Designing an antibody Fv against Paenibacillus phosphoglycerate mutase

The target, phosphoglycerate mutase from Paenibacillus: MNFREAKLKVYKDIYYSFPDGESTISAQGRAIKTIVKILNEYREKKIVIGTHGDIMTLILNYFNNQFDFEFWESTSMPDIYKLEFKNHELKEVKRLWLE

The starting Fv, numbered sequentially along each chain: VH: QVQLQQSGAELVKPGASVKLSCKASGYTNKLDQFYWVKQRPGQGLEWIGEINLEKGKTNFNEKFKSKATLTVDKSSSTAYMQLSSLTSEDSAVYYCTRGRLLDYWGQGTLVTVSA VL: DIQMTQSPASLSVSVGETVTITCRASENLDDLVAWYQQKQGKSPQLLVYAADNLEDGVPSRFSGSGSGTQYSLKINSLQSEDFGSYYCQHYTSRHSTFGGGTKLEIK

Structure prediction before any mutation:
Amino acid sequence: MNFREAKLKVYKDIYYSFPDGESTISAQGRAIKTIVKILNEYREKKIVIGTHGDIMTLILNYFNNQFDFEFWESTSMPDIYKLEFKNHELKEVKRLWLE
Amino acid sequence: QVQLQQSGAELVKPGASVKLSCKASGYTNKLDQFYWVKQRPGQGLEWIGEINLEKGKTNFNEKFKSKATLTVDKSSSTAYMQLSSLTSEDSAVYYCTRGRLLDYWGQGTLVTVSA
Amino acid sequence: DIQMTQSPASLSVSVGETVTITCRASENLDDLVAWYQQKQGKSPQLLVYAADNLEDGVPSRFSGSGSGTQYSLKINSLQSEDFGSYYCQHYTSRHSTFGGGTKLEIK
């Protein structure tokens, strides 16, 4: 099973994990716990977070299910996204990465 | 600021279908998702499912996957839930909500299934 | 699916008392737990999110706590407007579940 096929599988079944891996739901939970803590601690602040495209996609997916496997495929390495929040809700996503 | 206006009460016969609506007004946003919650009389809350406004992508509580159909009309910021093959177990108040933390709630729609 | 067990199912208490409501989950929730208040005839309202963060406008007599699989909502010095039903909810993924609820009645 190639990397793309493996990634699609974990997006289709969020409870699934490969041997020695972590399920999508588990990875997402850990990420969101951190994000909510940061948002709450740094209210009305601009925050820069370094992460992988996988984790960035899971964070976005948590707030809106349109950010799925196809979104993950569309990201580049590197990439930069600005997320705007109001009252712990995601209000805007803007890609800042330019060639 | 955000208001969710739900459709009026429904009195329906067993075996019928009903389509409920939830219109968002005031401050709206293309990243919105609508959530639906069921509450039987004197009982607790049950999450039914969600639908995103932009693409109409759904996610369901498995218990309701064959009972409920979710759609949206993006131009009017209105979400719809159709409940099919109604039984007395479907008699409940149905709420629509917005936000991942369910911090905006509609007033609820009472559905009564009666022979 | 993650199961949520809320206790007690009901309480009969007086104004001024302190109340604790508990919610247990079948697996770790990473603190992604919310608490809602529903007054009779009204829609639920968010009180607490991420286990211990108070929603803006909620009185400070409400507090949330817990981690892992067990979480609690505490109401200090209960007021007459606090009577109603309370629900916990996990929101750890695209699937979420409410606890069974706690009806808080005036003694």

All structures and outcomes here come from comparing computed predictions, and none is measured.

1. VL D30 starts out against target G29 and K33. Is the D30→A mutant a weaker or stronger partner? Stronger, the prediction says, and it becomes the baseline. The Fv shifts its position, A30 meets target I25, and VH Q33 gains a hydrogen bond to target N65. A small nonpolar group probably suits this helix, though the shift itself may contribute.

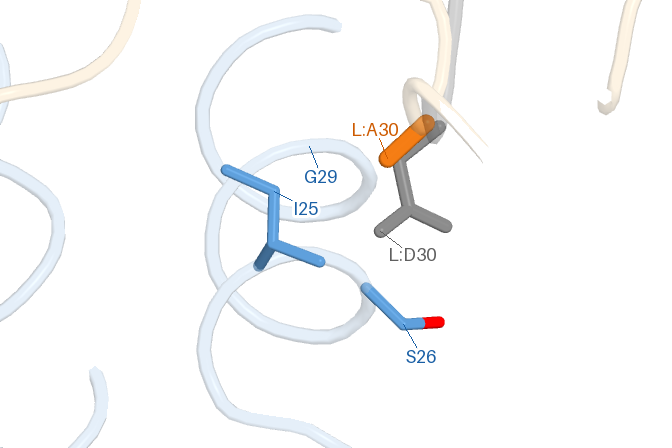
VL D30→A near target I25, S26 and G29, with the old binder laid onto the new pose (old side chain gray, new orange, target blue). In every panel, a dashed line is a polar contact in that particular model; the text counts only contacts that most of the models share.

2. VH Y27 rests on target K86 and K91, while VL R94 hydrogen-bonds to the backbone of target Y11 and K12. Does VH Y27→G/VL R94→H cost us anything? No, predicted binding holds, and the baseline stays. The backbone of G27 bonds to target K91, and H94 keeps the bond to target Y11, which may offset the lost contacts.

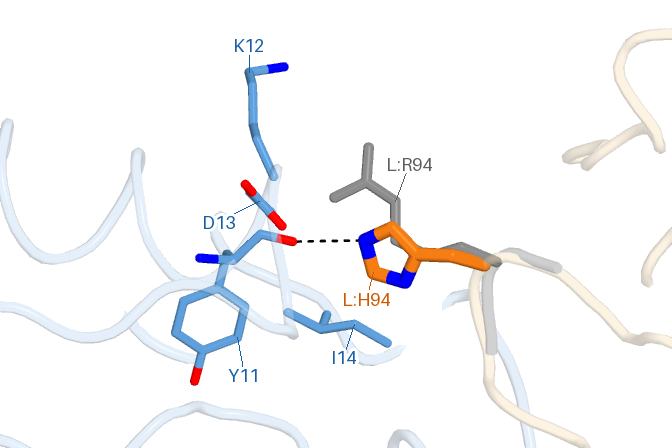
VL R94→H beside target Y11, K12, D13 and I14.

3. VH L31 lies along target L90 to V93, and VH Q33 hydrogen-bonds to target N65. Does the Fv bind better with VH L31→W/Q33→T? No, it is modelled as about the same, so neither mutation is kept. W31 reaches target Q66 and F67, while T33 only grazes target N64. A gain and a loss could be cancelling.

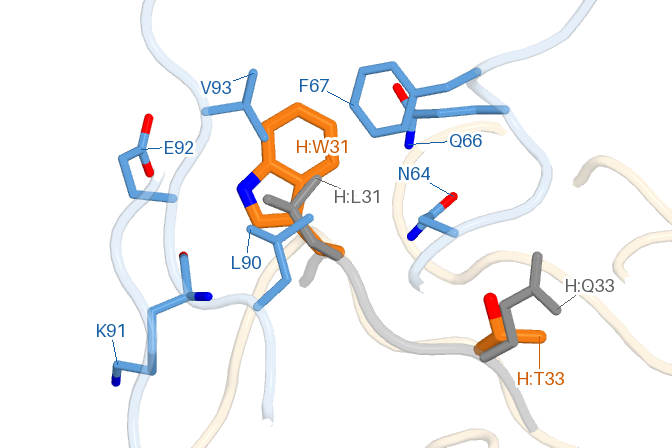
VH L31→W/Q33→T with target N64, Q66, F67 and L90 to V93.

4. VH N52 hydrogen-bonds to target N64 and N65, while VL Y49 touches target V36 and bonds to target H88. Does VH N52→I/VL Y49→V bind more tightly or more loosely than the baseline? More loosely, by prediction, and we drop it. I52 leans on target N65 and Q66, and V49 makes no lasting contact. Both side chains give up hydrogen bonds, so either could be responsible.

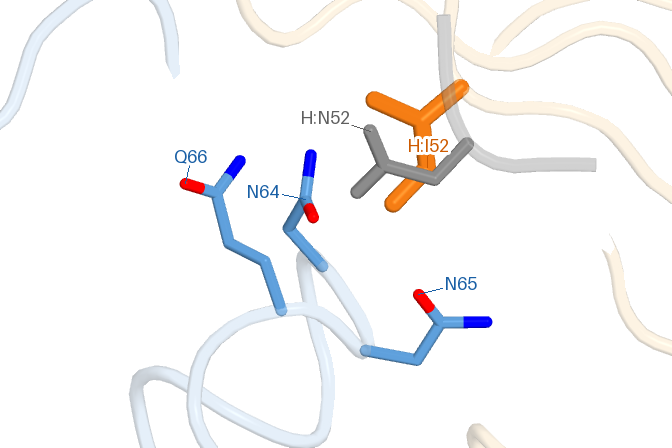
VH N52→I beside target N64, N65 and Q66.

5. VH Y27 contacts target K86 and K91, and VL A30 contacts target I25. How would you characterise VH Y27→F/VL A30→T? Neutral: computed binding is unaltered, and so is the baseline. F27 loses steady contact, T30 moves to target G29, and VL L29 picks up target Y15 and I25. Contacts seem to be traded with little net effect.

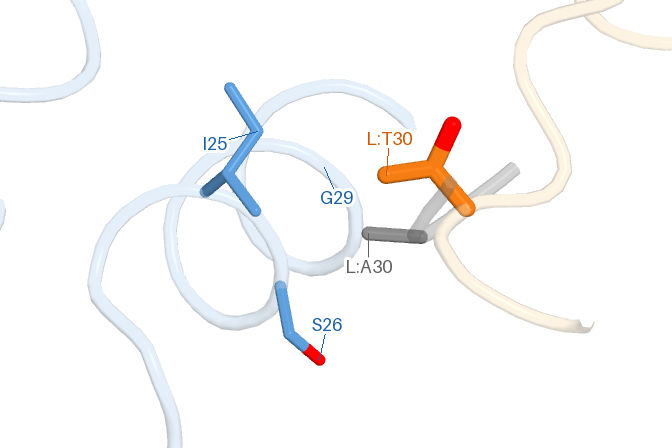
VL A30→T near target I25, S26 and G29.

6. VL S93, in CDR-L3, hydrogen-bonds to target N61. Does S93→F reduce affinity? No, it raises predicted affinity, and F93 joins VL A30 in the baseline. The ring settles among target I14, T24, Q28 and N61, and neighbouring VL R94 gains a salt bridge to target D68. Filling this space is probably worth more than the serine's hydrogen bond.

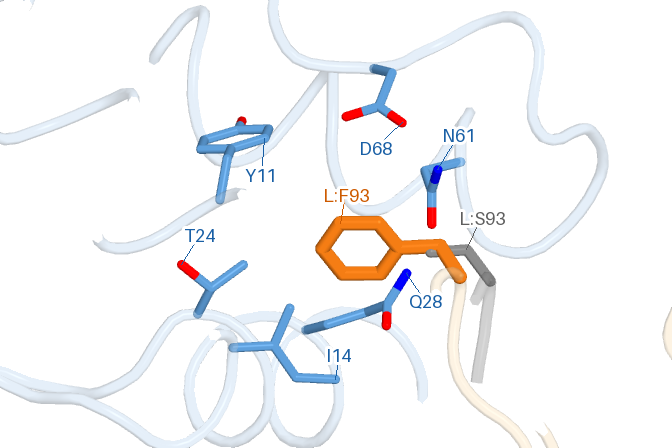
VL S93→F among target Y11, I14, T24, Q28, N61 and D68.

7. VH N29, in CDR-H1, sits against target K91. Is the N29→S mutant a weaker or stronger partner? Neither, according to the prediction, so the baseline keeps asparagine. Serine hydrogen-bonds to the backbone of target K91, apparently a fair exchange for the packing it gives up.

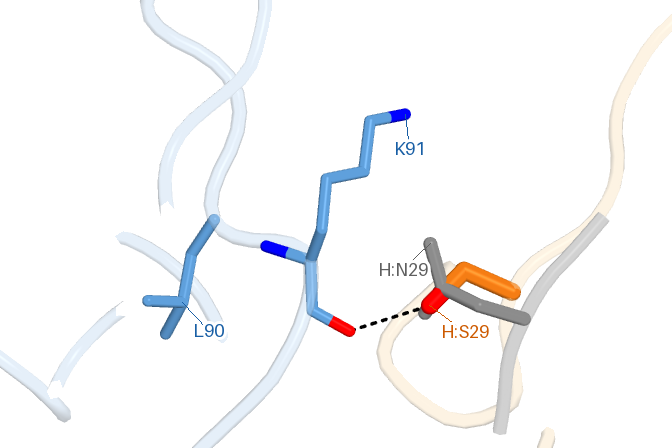
VH N29→S beside target L90 and K91.

8. VH D32, in the same loop, only brushes target N64. Does D32→E cost us any binding? No cost is predicted, but no gain either, and the baseline stands. The longer acid merely skims target N64 and E89, so it probably remains too peripheral to matter.

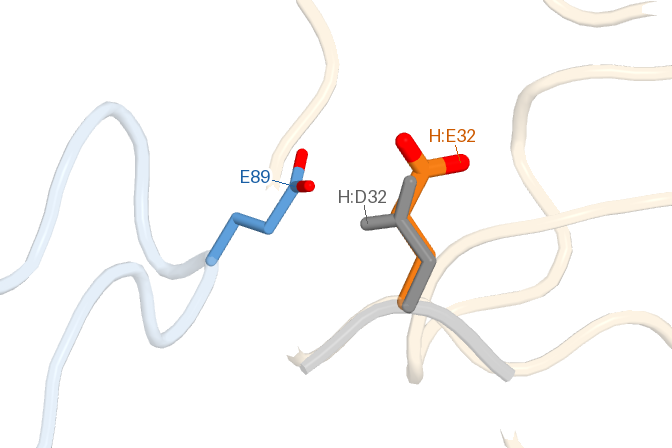
VH D32→E near target E89.

9. VH L31 now touches target L90 and E92, and its backbone hydrogen-bonds to target N64. Is binding better with L31→F? No, it is computed to be about the same, and leucine stays. The ring spreads onto target Q66, F67, K91 and V93. Leucine, tryptophan and phenylalanine all keep the backbone bond, which suggests that extra bulk adds little here.

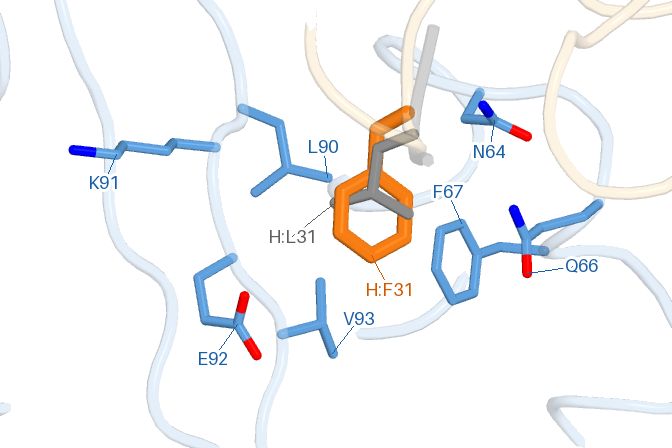
VH L31→F with target N64, Q66, F67 and L90 to V93.

10. VL H90, in CDR-L3, hydrogen-bonds to target Y15. Would you expect H90→Y to hold the target more tightly or more loosely? Neither: it is predicted to bind about as well, and we keep histidine. Tyrosine preserves the bond and reaches target I25, but VL R94 and H95 lose packing against target I14 and Y15, perhaps evening things out.

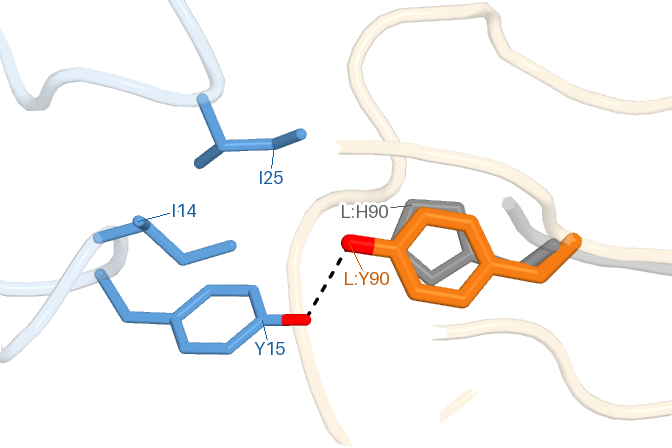
VL H90→Y beside target I14, Y15 and I25.

11. VH R100, in CDR-H3, lies on target Y62 and hydrogen-bonds to its backbone. What is the effect of R100→N? Neutral: modelled binding is much the same, and the baseline carries on. Asparagine contacts target F63 instead, so the arginine's charge and hydrogen bond both look dispensable.

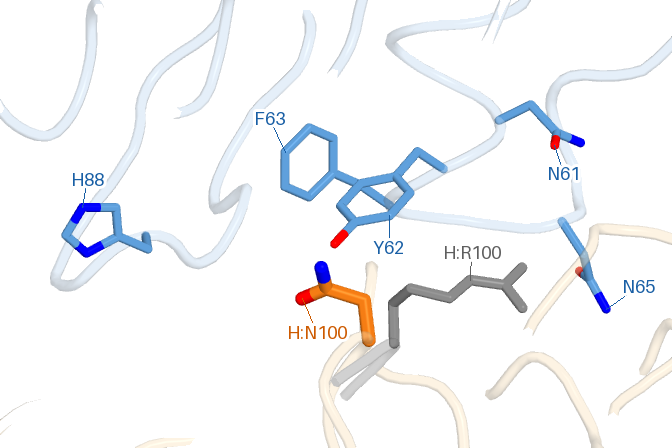
VH R100→N near target N61, Y62, F63, N65 and H88.

12. VL D31, in CDR-L1, forms a salt bridge with target K33. Does D31→G reduce affinity? No, predicted affinity stays as it is, and the mutation is not adopted. Glycine has no stable contact with the target. The bridge may contribute little, as often happens when water competes for both charges.

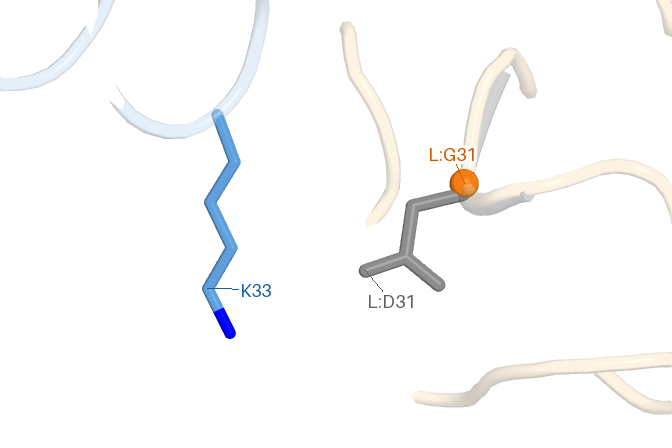
VL D31→G beside target K33.

13. VL F93 nestles among target I14, T24, Q28 and N61. Is the F93→Y mutant a weaker or stronger partner? Weaker, the prediction suggests, so phenylalanine remains. Tyrosine gains a hydrogen bond to the backbone of target Y11 but loses contact with target Q28. Accommodating the hydroxyl and stripping it of water may cost more than the new bond repays.

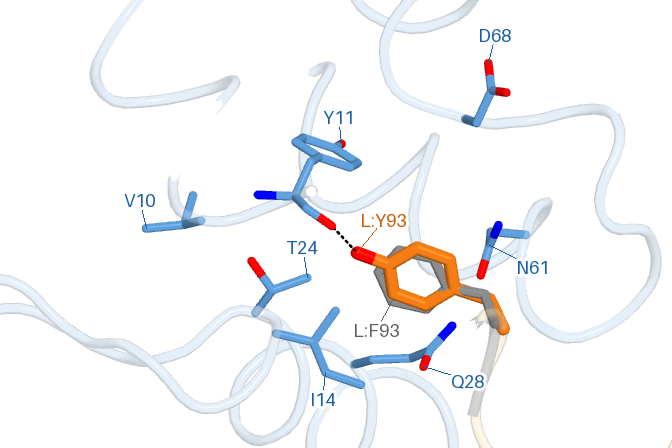
VL F93→Y among target Y11, I14, T24, Q28 and N61.

14. VL D56, in CDR-L2, makes only glancing contact with target R43. Does D56→Y cost us anything? No, computed binding holds, and the baseline is unchanged. Tyrosine finds no steady partner, so this position probably contributes little with either side chain.

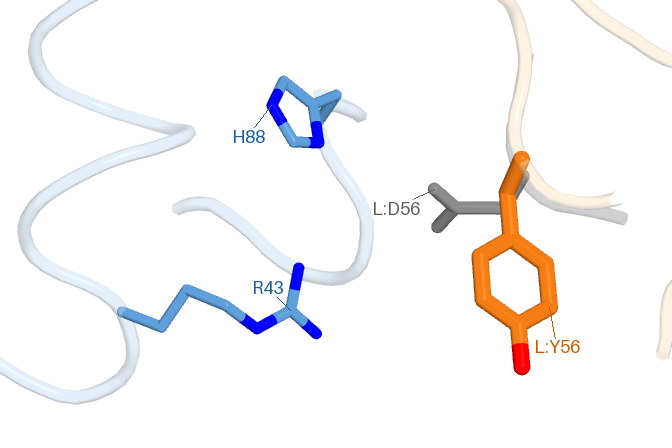
VL D56→Y near target R43 and H88.

15. VL L32 covers target I25, Q28, G29, I32 and Y62, while VL F93 contacts target I14, T24, Q28 and N61. Does the Fv bind better with VL L32→M/F93→Y? No, it is predicted to bind far worse, and we discard it. M32 loses target G29 and I32, and Y93 again trades target Q28 for a backbone bond to target Y11. Since F93→Y alone does less harm, methionine likely adds to the loss, perhaps by fitting the helix less snugly.

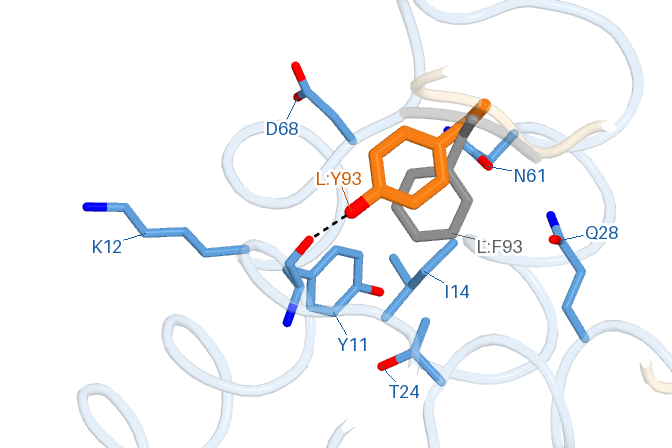
VL F93→Y, one of the paired mutations, among target Y11, K12, I14, T24, Q28 and N61.

16. Back at VH R100, arginine rests on target Y62 and bonds to its backbone. Does R100→T bind more tightly or more loosely? Neither, in the model, so arginine stays. Threonine touches target Y62 and F63 without the hydrogen bond. As with asparagine, modest contact with this aromatic patch seems sufficient.

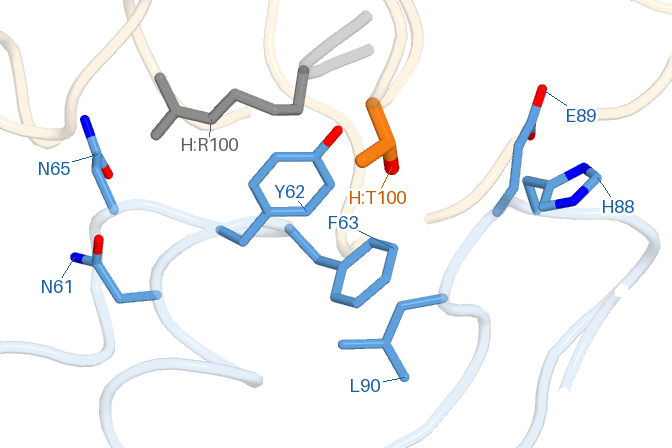
VH R100→T near target Y62, F63 and H88.

17. VL L32, in CDR-L1, spans target I25, Q28, G29, I32 and Y62. How would you characterise L32→A? Unfavourable: predicted binding suffers, and leucine is retained. Alanine maintains none of these contacts. Its methyl group is probably too short to reach the largely nonpolar surface that leucine covers.

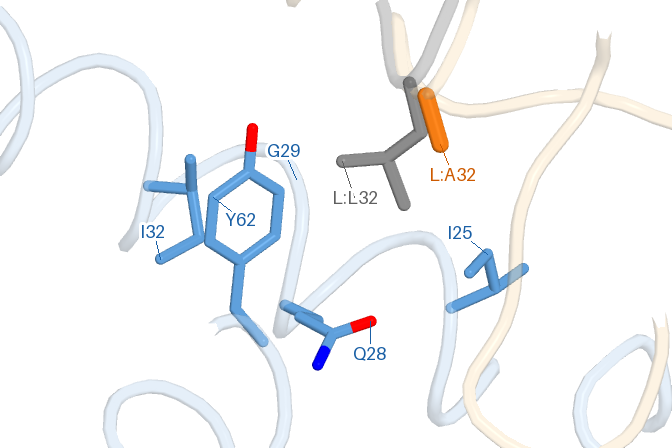
VL L32→A facing target I25, Q28, G29, I32 and Y62.

18. VH N29 touches target K91, and VH N52, in CDR-H2, hydrogen-bonds to target N65. Does VH N29→S/N52→Y reduce affinity? No, it raises predicted affinity, and both mutations enter the baseline. S29 bonds to the backbone of target K91. Y52 lies across target N64, N65 and Q66 and bonds to the N65 backbone, while VH Q33 lets go of that loop. Because N29→S alone is neutral, tyrosine probably drives the gain, perhaps by combining broad packing with a hydrogen bond that isoleucine's side chain cannot make.

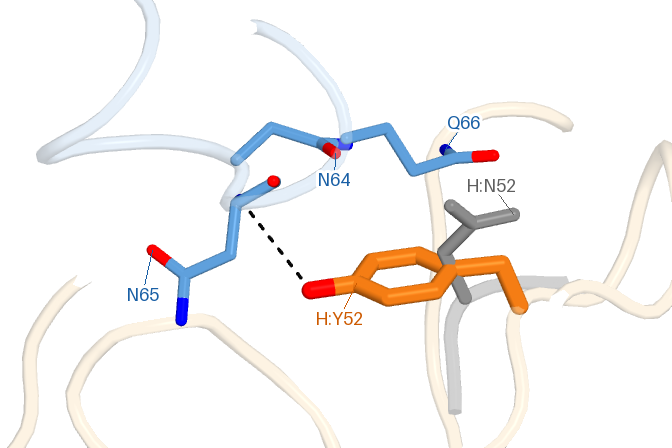
VH N52→Y beside target N64, N65 and Q66.

The best design overall is mutant 18, which carries VH N29→S/N52→Y and VL D30→A/S93→F. Its interface is modelled with confidence, and it is predicted to bind far better than the starting Fv.

Its sequence: VH: QVQLQQSGAELVKPGASVKLSCKASGYTSKLDQFYWVKQRPGQGLEWIGEIYLEKGKTNFNEKFKSKATLTVDKSSSTAYMQLSSLTSEDSAVYYCTRGRLLDYWGQGTLVTVSA VL: DIQMTQSPASLSVSVGETVTITCRASENLADLVAWYQQKQGKSPQLLVYAADNLEDGVPSRFSGSGSGTQYSLKINSLQSEDFGSYYCQHYTFRHSTFGGGTKLEIK

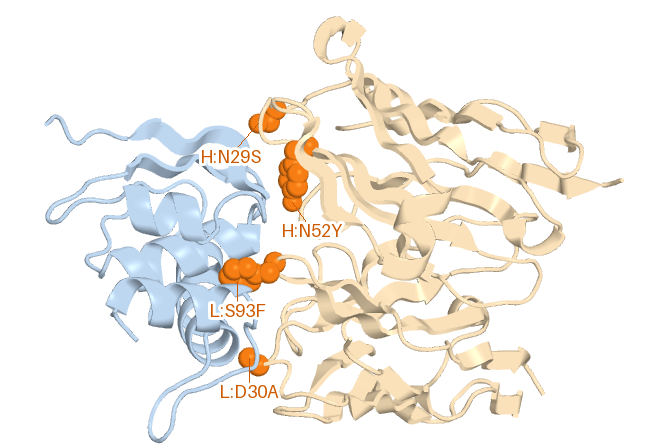
The final complex, with the target pale blue, the Fv pale orange and side chains that differ from the start as orange spheres.

What, then, does this target want from a binder? The predictions favour well-fitted nonpolar side chains along the target helix bearing I25 and Q28: a small residue such as alanine at VL 30, leucine at VL 32, and phenylalanine at VL 93, which also reaches target I14 and N61. On the target loop from N64 to Q66, they favour a tyrosine at VH 52 that both packs and hydrogen-bonds, seen here alongside serine at VH 29. Leucine appears sufficient at VH 31, against the target strand around K91.

The predictions are largely indifferent to removing the charge at VH 100, VL 31 or VL 56. They disfavour shortening VL L32 to alanine, adding a hydroxyl to VL F93 (especially together with methionine at VL 32), and replacing both VH N52 and VL Y49 with aliphatic residues that cannot make their hydrogen bonds.